# Designing a minibinder for Pseudomonas QslA

The target is the LasR-specific antiactivator QslA domain-containing protein from Pseudomonas.

Target sequence: MTRNHHHPGGAVPADGYLGEIPPADRQPGLALLWPAPVQPALDSGVREAERWLRAAPQGYLWTLFVYARQEQSSDLLRTAFEVGFLTRLQQGVGQMPLDGLAYRF

Starting binder: RRIIHADDLIPPMRIVVRAFMEVAEELLKRDRDSDDDRDEDEDSEIVRLIREAVKEAKEEYGVDEIVEELFEILLLFVRFIQ

Modelled complex:
């Protein structure tokens, strides 16, 4: 008996690195396999979106997105940042009145 | 629980985010001090450009449902810019 006895549907040939965005605002999280460790970039994207969701914005959301993502050092890390940022916004935007959201963009 | 590889997401995300960045760079050149309303024609053009990029990404890469959910987030940006 081997460990493979327990996986029912197929081999998992890719051993990628799990990157997660936790649930928030009563919305589900997201988990993906990445070709390299990206969790800090995911977390950074989540944090930047949370700053906008919680505070009175000091500008438009798109300017925050543009400037914050430039801090990432590679295309992979930038993509992870974007995924974290966008997912966290989706979680939070579903809890806000539509008119209020238009005011904060 | 489904496991999705980020490699399937990266190319289509790059197309859509690049279009979003082009719009954002154009808006950064502007100083909008109006306290009342945005120009509806300008907002409609922004919506159109982002939607065209999403359509292109879907056609070129045949995106999965999880990738489409992320695109819906980008479309929320466009909707709330209006």

All structures and binding changes described here are computational predictions, and none is confirmed by measurement.

## 1. F77M and F80L

Problem: Phe77, in the binder's third helix, contacts target Leu61, Phe85, Leu86, Leu89 and Phe105. Binder Phe80, in the following loop, meets target Ala102 and Phe105. Does the F77M/F80L variant show enhanced predicted affinity over the starting binder?

Solution: Yes, enhanced. This design becomes the template, the base for further substitutions. Met77 nestles against target Leu61, Phe65 and Leu89, and Leu80 against Leu101 and Tyr103, while binder Leu76 gains target Val93. Nonaromatic side chains may fit this hydrophobic surface more easily, though neither substitution is tested alone.

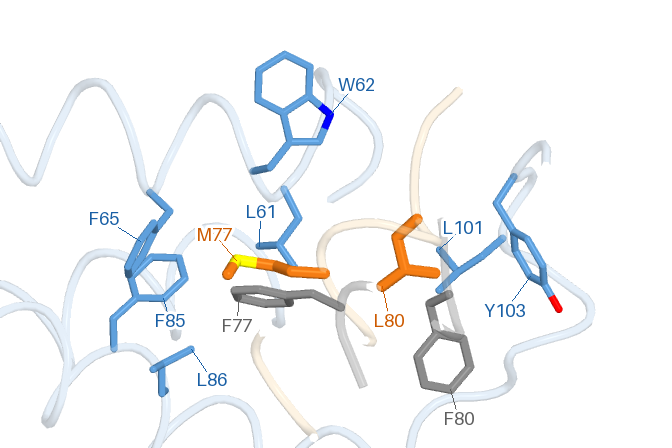
F77M and F80L, with old side chains gray, new ones orange, and target residues including Leu61, Phe65 and Tyr103 blue. Only one of the repeated predictions is pictured each time, with dashes for its possible hydrogen bonds; the discussion ignores those that don't recur across predictions.

## 2. F20K and L28F

Problem: In the binder's first helix, Phe20 rests on target Trp62 and Phe65, and Leu28 also touches Trp62. Should F20K/L28F be considered a gain-of-binding variant?

Solution: No, it is predicted to lose much of its binding. No reliable bound arrangement emerges. Placing a charged lysine against aromatic rings in a buried site is a plausible cause, although the bulkier Phe28 may contribute.

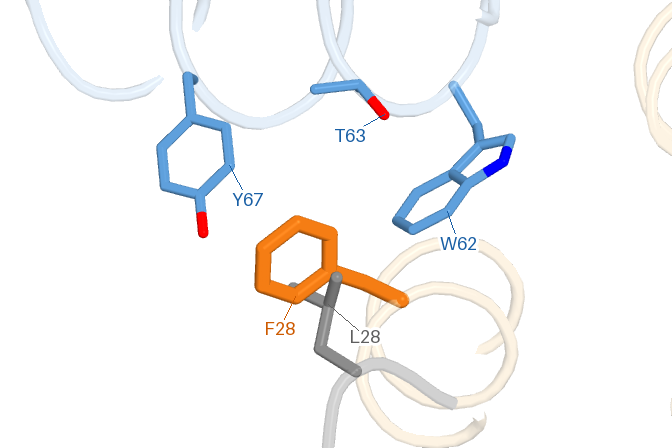
L28F beside target Trp62, Thr63 and Tyr67.

## 3. M13R and R79Y

Problem: Binder Met13, in helix 1, grazes target Glu82 and Leu86, while binder Arg79, in helix 3, brushes target Tyr103 and Phe105. With M13R and R79Y, would the complex be more or less stable?

Solution: Much less stable, by prediction. The binder cannot be placed with confidence. Arg13 might seem a partner for target Glu82, but the hydrophobic surface around Leu86 may disfavor its charge.

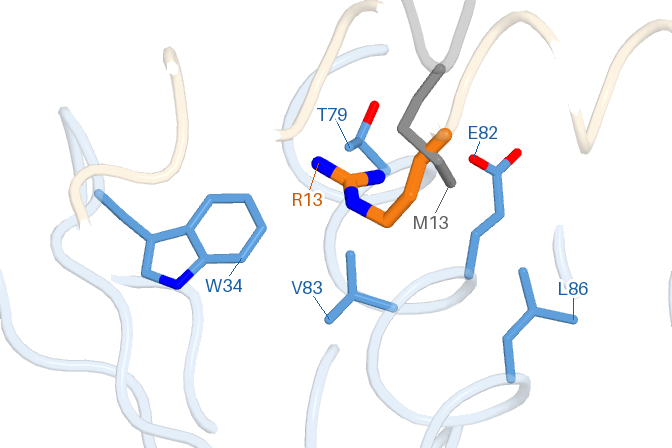
M13R near target Glu82, Val83 and Leu86.

## 4. L9V and E72S

Problem: Binder Leu9, in helix 1, contacts target Val83, whereas binder Glu72, in helix 3, has no lasting partner. Does L9V/E72S show enhanced affinity over the template?

Solution: Yes, predicted affinity is enhanced, and this becomes the template. Val9 meets target Leu32, which binder Ile4 releases, and binder Met13 settles onto target Leu86. Ser72 remains unengaged. The smaller valine may let the helix seat better, but an indirect benefit from serine is also possible.

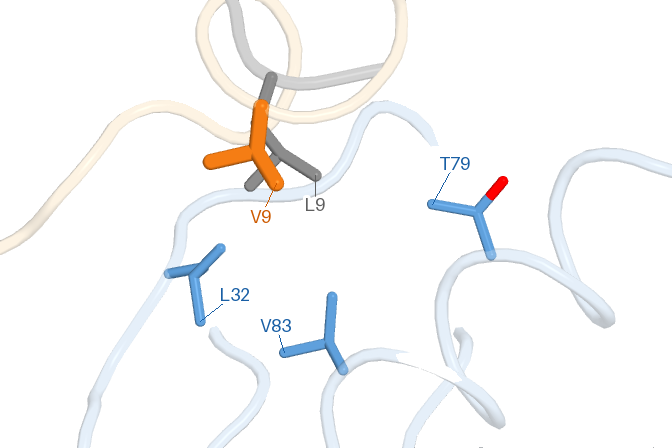
L9V with target Leu32, Thr79 and Val83.

## 5. L27V and L76Q

Problem: Binder Leu27, in helix 1, leans on target Trp62, and binder Leu76, in helix 3, on target Val93. Is L27V/L76Q a gain-of-binding variant?

Solution: No, computed binding falls sharply. Val27 scarcely reaches Trp62, Gln76 finds no steady partner, and binder Leu28 and Met77 also lose Trp62. Shortening one leucine and making the other polar probably erodes both hydrophobic patches.

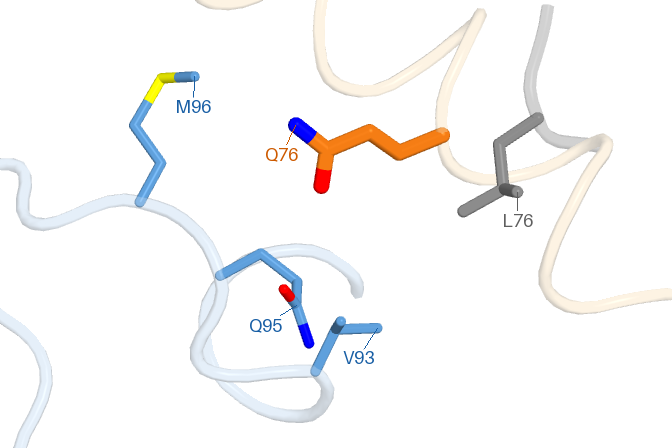
L76Q near target Val93, Gln95 and Met96.

## 6. R14P and M77F

Problem: Binder Arg14, in helix 1, lightly touches target Asp75 and Thr79, while binder Met77 lies against target Leu61, Trp62 and Phe65. If R14P and M77F went in, would the complex be more or less stable?

Solution: Far less stable in the model. Pro14 makes no lasting contact, and Phe77 touches target Trp62 and Phe105 but misses Leu61 and Phe65. Proline, which lacks a backbone hydrogen-bond donor, likely disturbs the helix, and restoring phenylalanine may add to the cost.

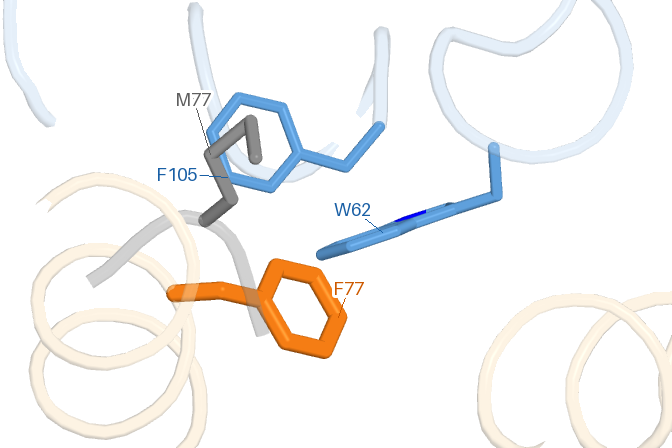
M77F by target Trp62 and Phe105, with the old binder laid onto the new pose.

## 7. M13F, F20L and I81V

Problem: Binder Met13, Phe20 and the loop residue Ile81 contact target Leu86, Phe65 and Trp62, respectively. Does M13F/F20L/I81V show enhanced affinity over the template?

Solution: No, predicted affinity is greatly diminished. All three positions stay hydrophobic, so shape may matter, but there is no dependable structure to identify the cause.

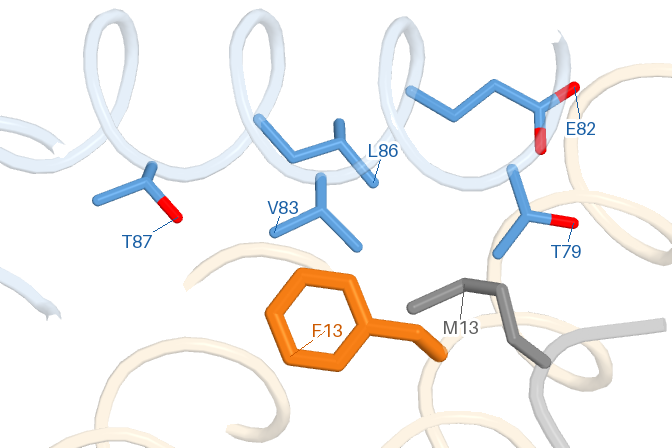
M13F among target Glu82, Val83, Leu86 and Thr87.

## 8. M13F, R14K and L27Q

Problem: Along binder helix 1, Met13 contacts target Leu86, Arg14 skims target Asp75 and Thr79, and Leu27 meets target Trp62. Should M13F/R14K/L27Q be considered a gain-of-binding variant?

Solution: No, it loses substantially in modelled binding. Phe13 covers target Val83 and Leu86, and Gln27 hydrogen-bonds to Trp62. Lys14 hydrogen-bonds to Thr79 and forms a salt bridge with target Glu82, but approaches the positive target Arg69. The binder shifts, and its Ile4 loses a backbone hydrogen bond to target Ala31. Repulsion and displacement may outweigh the new contacts.

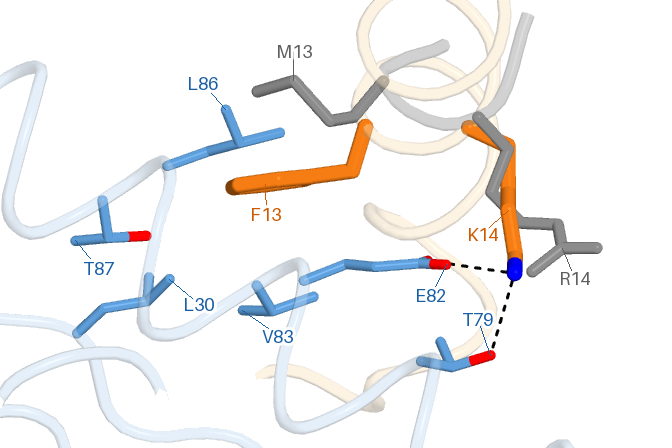
M13F and R14K near target Thr79, Glu82, Val83 and Leu86, with the old binder overlaid on the new pose.

## 9. F20Q and L28K

Problem: Binder Phe20 sits against target Phe65, and binder Leu28 against target Trp62 and Tyr67. Would F20Q and L28K make the complex more or less stable?

Solution: Much less stable, the prediction says. As in design 2, which alters the same positions, the binding mode is uncertain. Polar side chains probably cover this aromatic patch poorly.

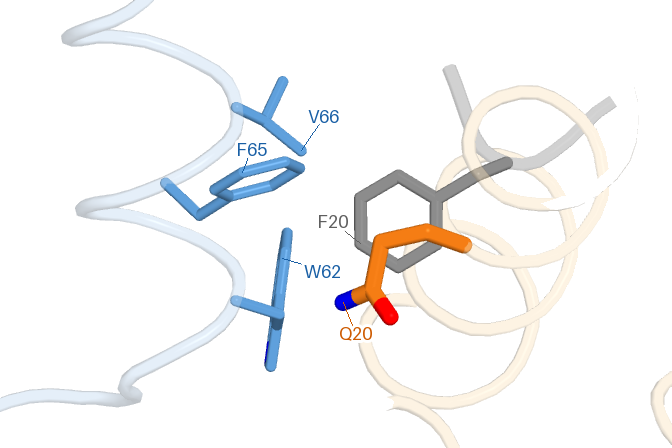
F20Q with target Trp62, Phe65 and Val66.

## 10. R14K, F20L and M21I

Problem: In binder helix 1, Arg14 brushes target Asp75 and Thr79, Phe20 meets target Phe65, and Met21 lies along target Val66 and Arg69. Does R14K/F20L/M21I enhance affinity?

Solution: No, computed affinity is severely diminished. No convincing complex forms. Losing the aromatic ring could be responsible, as could exchanging flexible methionine for branched isoleucine.

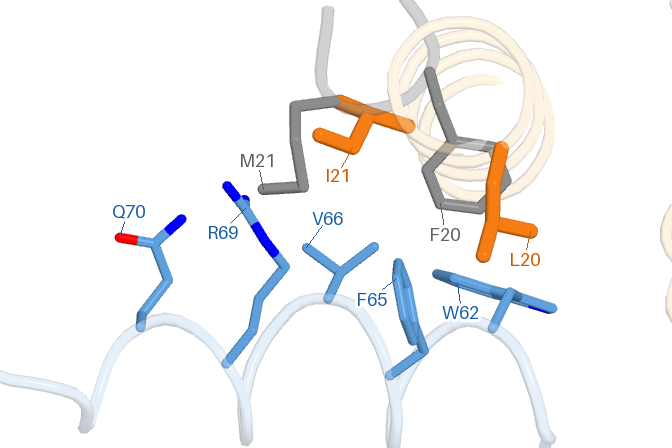
F20L and M21I beside target Trp62, Phe65, Val66 and Arg69.

## 11. R14K and F20L

Problem: Now leave binder Met21 alone, changing only Arg14, near target Asp75 and Thr79, and Phe20, on target Phe65. Is R14K/F20L a gain-of-binding variant?

Solution: No, the predicted loss is again large, so M21I is not needed for it. The binder's placement remains unresolved. Since design 8 still docks with Lys14, suspicion falls more on F20L.

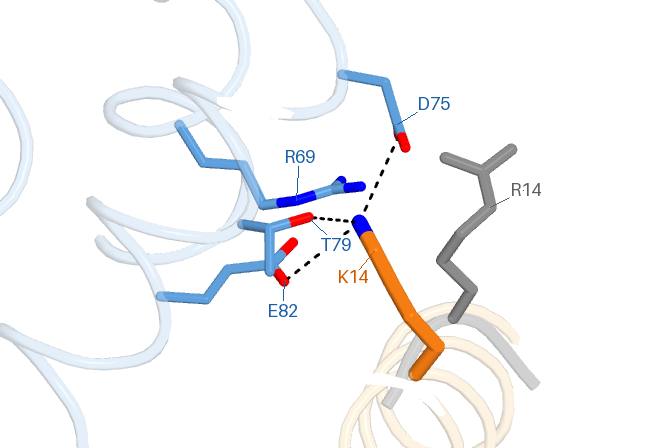
R14K among target Arg69, Asp75, Thr79 and Glu82.

## 12. R2Y and E25R

Problem: Arg2, in the binder's opening loop, just reaches target Ala31, and binder Glu25, in helix 1, grazes target Gln70. If R2Y and E25R went in, would the complex be more or less stable?

Solution: Far less stable, as computed. The model offers no trustworthy pose, and the faint original contacts do not explain so large an effect.

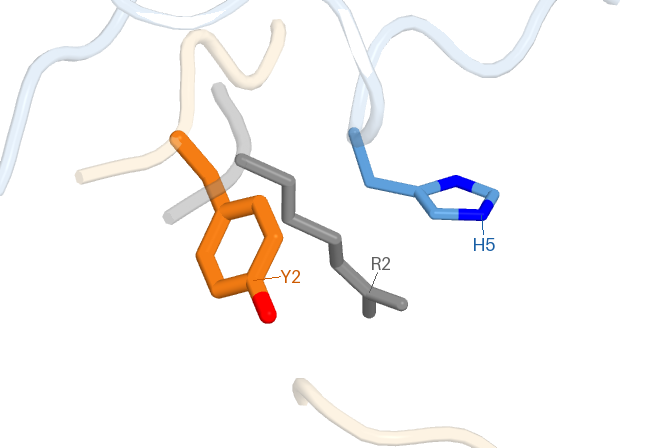
R2Y beside target His5.

## 13. R14Q, M21Y and E25K

Problem: Binder Met21 contacts target Val66 and Arg69. On either side, binder Arg14 skims target Asp75 and Thr79, and binder Glu25 skims target Gln70. Does R14Q/M21Y/E25K show enhanced affinity over the template?

Solution: No, expected affinity is strongly diminished. The bound arrangement is unclear. Tyrosine may be too bulky here, although designs 12 and 13 also share a charge reversal at binder position 25.

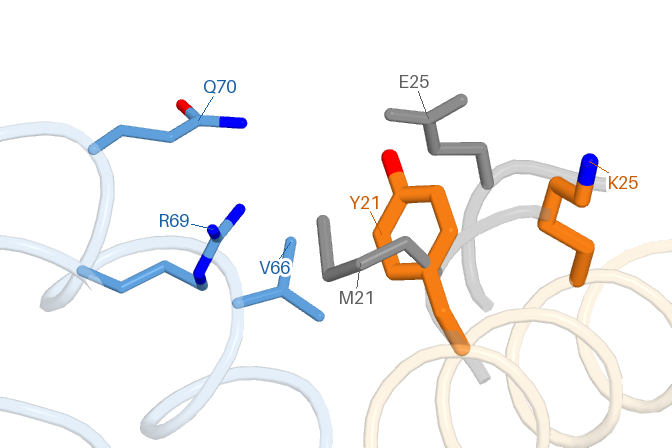
M21Y and E25K near target Val66, Arg69 and Gln70.

## 14. R14K, D39R and D43S

Problem: Binder Arg14 lightly touches target Asp75 and Thr79, while binder Asp39, in a loop, and Asp43, in helix 2, have no steady target partners. Should R14K/D39R/D43S count as a gain-of-binding variant?

Solution: No, it loses predicted binding. As in design 8, Lys14 bonds with target Thr79 and Glu82 close to Arg69, the binder shifts, and its Met21 loses that arginine. The repetition suggests that this salt bridge carries a price, though the other charge changes may matter.

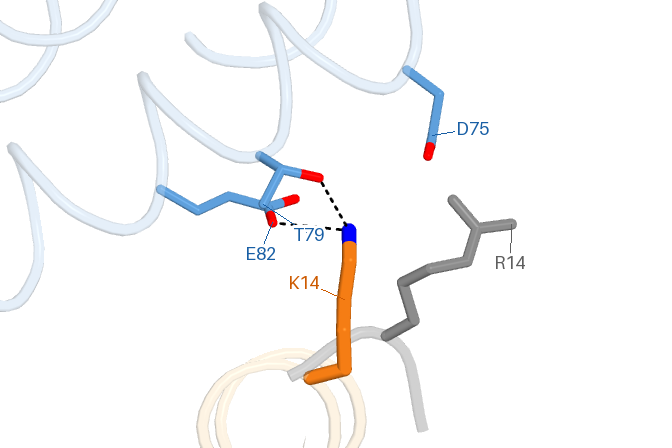
R14K with target Asp75, Thr79 and Glu82.

## 15. I3V, L28R and I66D

Problem: Ile3, in the binder's opening loop, lies along target strand residues Ala31, Leu32 and Leu33. Binder Leu28 contacts target Trp62 and Tyr67, and binder Ile66, in helix 3, meets target Leu30. Would I3V/L28R/I66D make the complex more or less stable?

Solution: Much less stable in the prediction. No well-defined complex appears. Introducing charges at two hydrophobic contacts seems a likelier cause than trimming Ile3, but the effects cannot be separated.

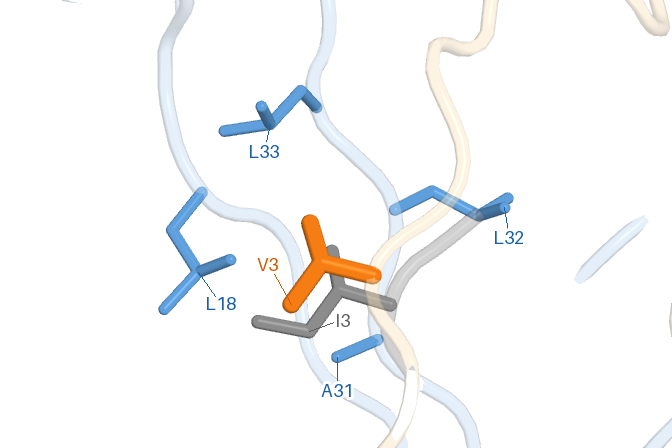
I3V beside target Leu18, Ala31, Leu32 and Leu33.

## 16. H5D, I81V and Q82K

Problem: His5, in the binder's opening loop, rests on target Leu33. In the binder's tail, Ile81 contacts target Trp62 and Gln82 has no lasting partner. Does H5D/I81V/Q82K show enhanced affinity over the template?

Solution: Yes, predicted affinity is enhanced, and all three substitutions enter the template. Asp5 only grazes Leu33. Val81 meets target Gly59, Tyr60 and Ala102, forming a backbone hydrogen bond with Ala102. Lys82 lies against target Trp52 and hydrogen-bonds to the backbones of Trp52 and Gly59. Binder Arg1 also gains a salt bridge with target Glu20. Anchoring the tail plausibly helps, though no substitution earns sole credit.

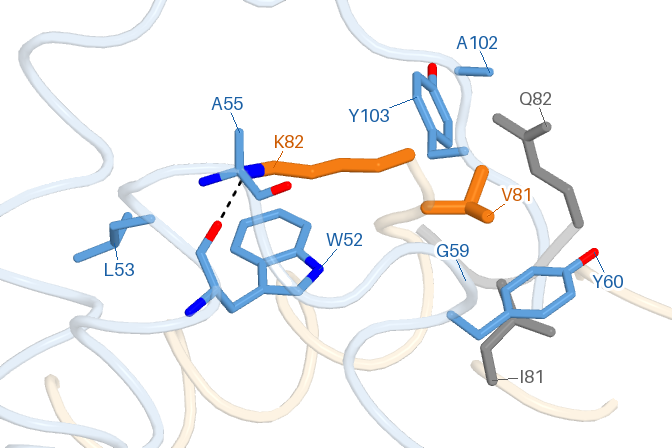
Q82K and I81V by target Trp52, Gly59, Tyr60 and Ala102, with the old binder laid onto the new pose.

## 17. F20L and A24D

Problem: Binder Phe20 now contacts target Trp62, Phe65 and Val66, and binder Ala24, one helical turn along, touches Trp62. Is F20L/A24D a gain-of-binding variant?

Solution: No, it loses binding in the model. Both new residues keep those partners, so leucine can be accommodated at position 20 in this template, but binder Leu28 loses target Trp62 and Tyr67. A charged aspartate against the tryptophan may unsettle that end of the helix.

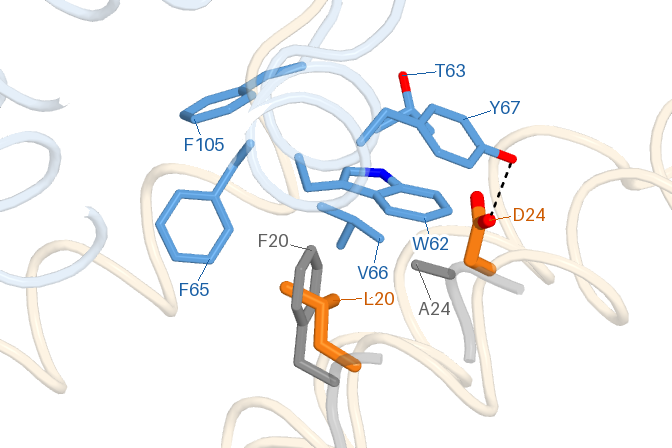
F20L and A24D with target Trp62, Phe65, Val66 and Tyr67.

## 18. D5N and A24D

Problem: Binder Asp5 brushes target Leu33, and binder Ala24 sits against target Trp62. With D5N and A24D, would the complex be more or less stable?

Solution: Far less stable, by prediction. Asn5 still grazes Leu33 and Asp24 touches Trp62, but binder Leu28 again loses target Trp62 and Tyr67, pointing to the shared A24D. Binder Glu69 also loses its hydrogen bond to target Gln90. Why the drop exceeds that of design 17 is uncertain.

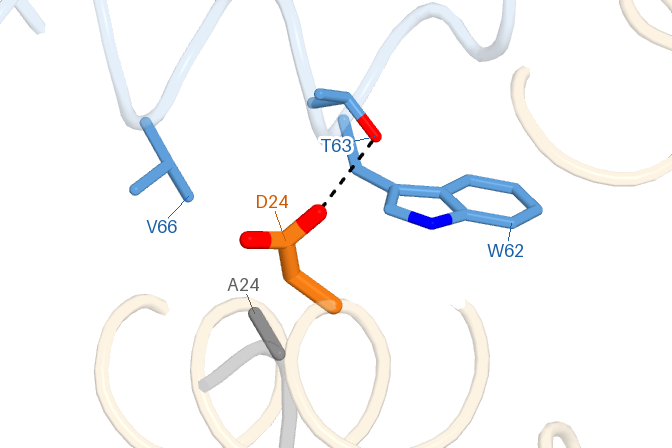
A24D near target Trp62, Thr63 and Val66.

## What this target wants from a binder

Design 16 is the best overall, with far better predicted binding than the start and a confidently modelled interface. It carries H5D, L9V, E72S, F77M, F80L, I81V and Q82K.

Final binder: RRIIDADDVIPPMRIVVRAFMEVAEELLKRDRDSDDDRDEDEDSEIVRLIREAVKEAKEEYGVDEIVEELFSILLLMVRLVK

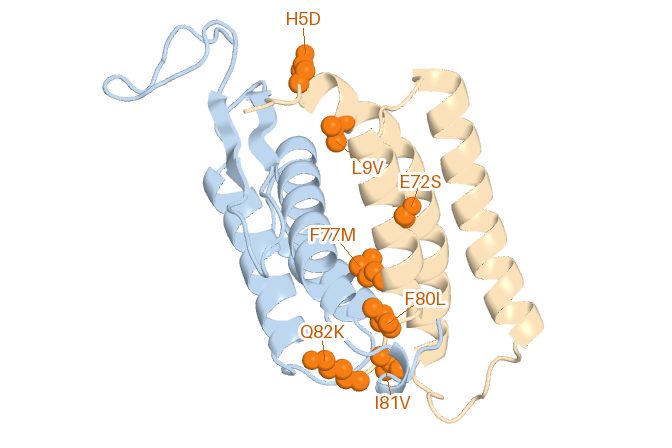
The final complex, with the target pale blue, the binder pale orange and side chains that differ from the start as orange spheres.

The predictions favor hydrophobic coverage of the target surface around Trp62, Phe65 and Val66. The binder supplies aromatic Phe20, flexible Met21, small Ala24 and leucines at 27 and 28, joined by Met77 from helix 3. Binder Met13, Leu70, Ile73 and Leu74 surround target Leu86 with nonpolar side chains, while binder Ile66 and Leu76 cover target Leu30 and Val93.

They also favor backbone hydrogen bonds at both ends of the binder. Its Ile4 and Ala6 pair with the target strand around Leu33, while its tail, with aliphatic Leu80, compact Val81 and long Lys82, bonds to target Leu61, Ala102 and Gly59.

Because substitutions come in groups, warnings about single positions remain inferences. The predictions argue against charged or polar residues on the hydrophobic face, especially at binder positions 20, 24 and 28, against proline or lysine at 14, and possibly against positive charge at 25. They favor preserving the existing packing over adding a salt bridge that comes with a displaced binder.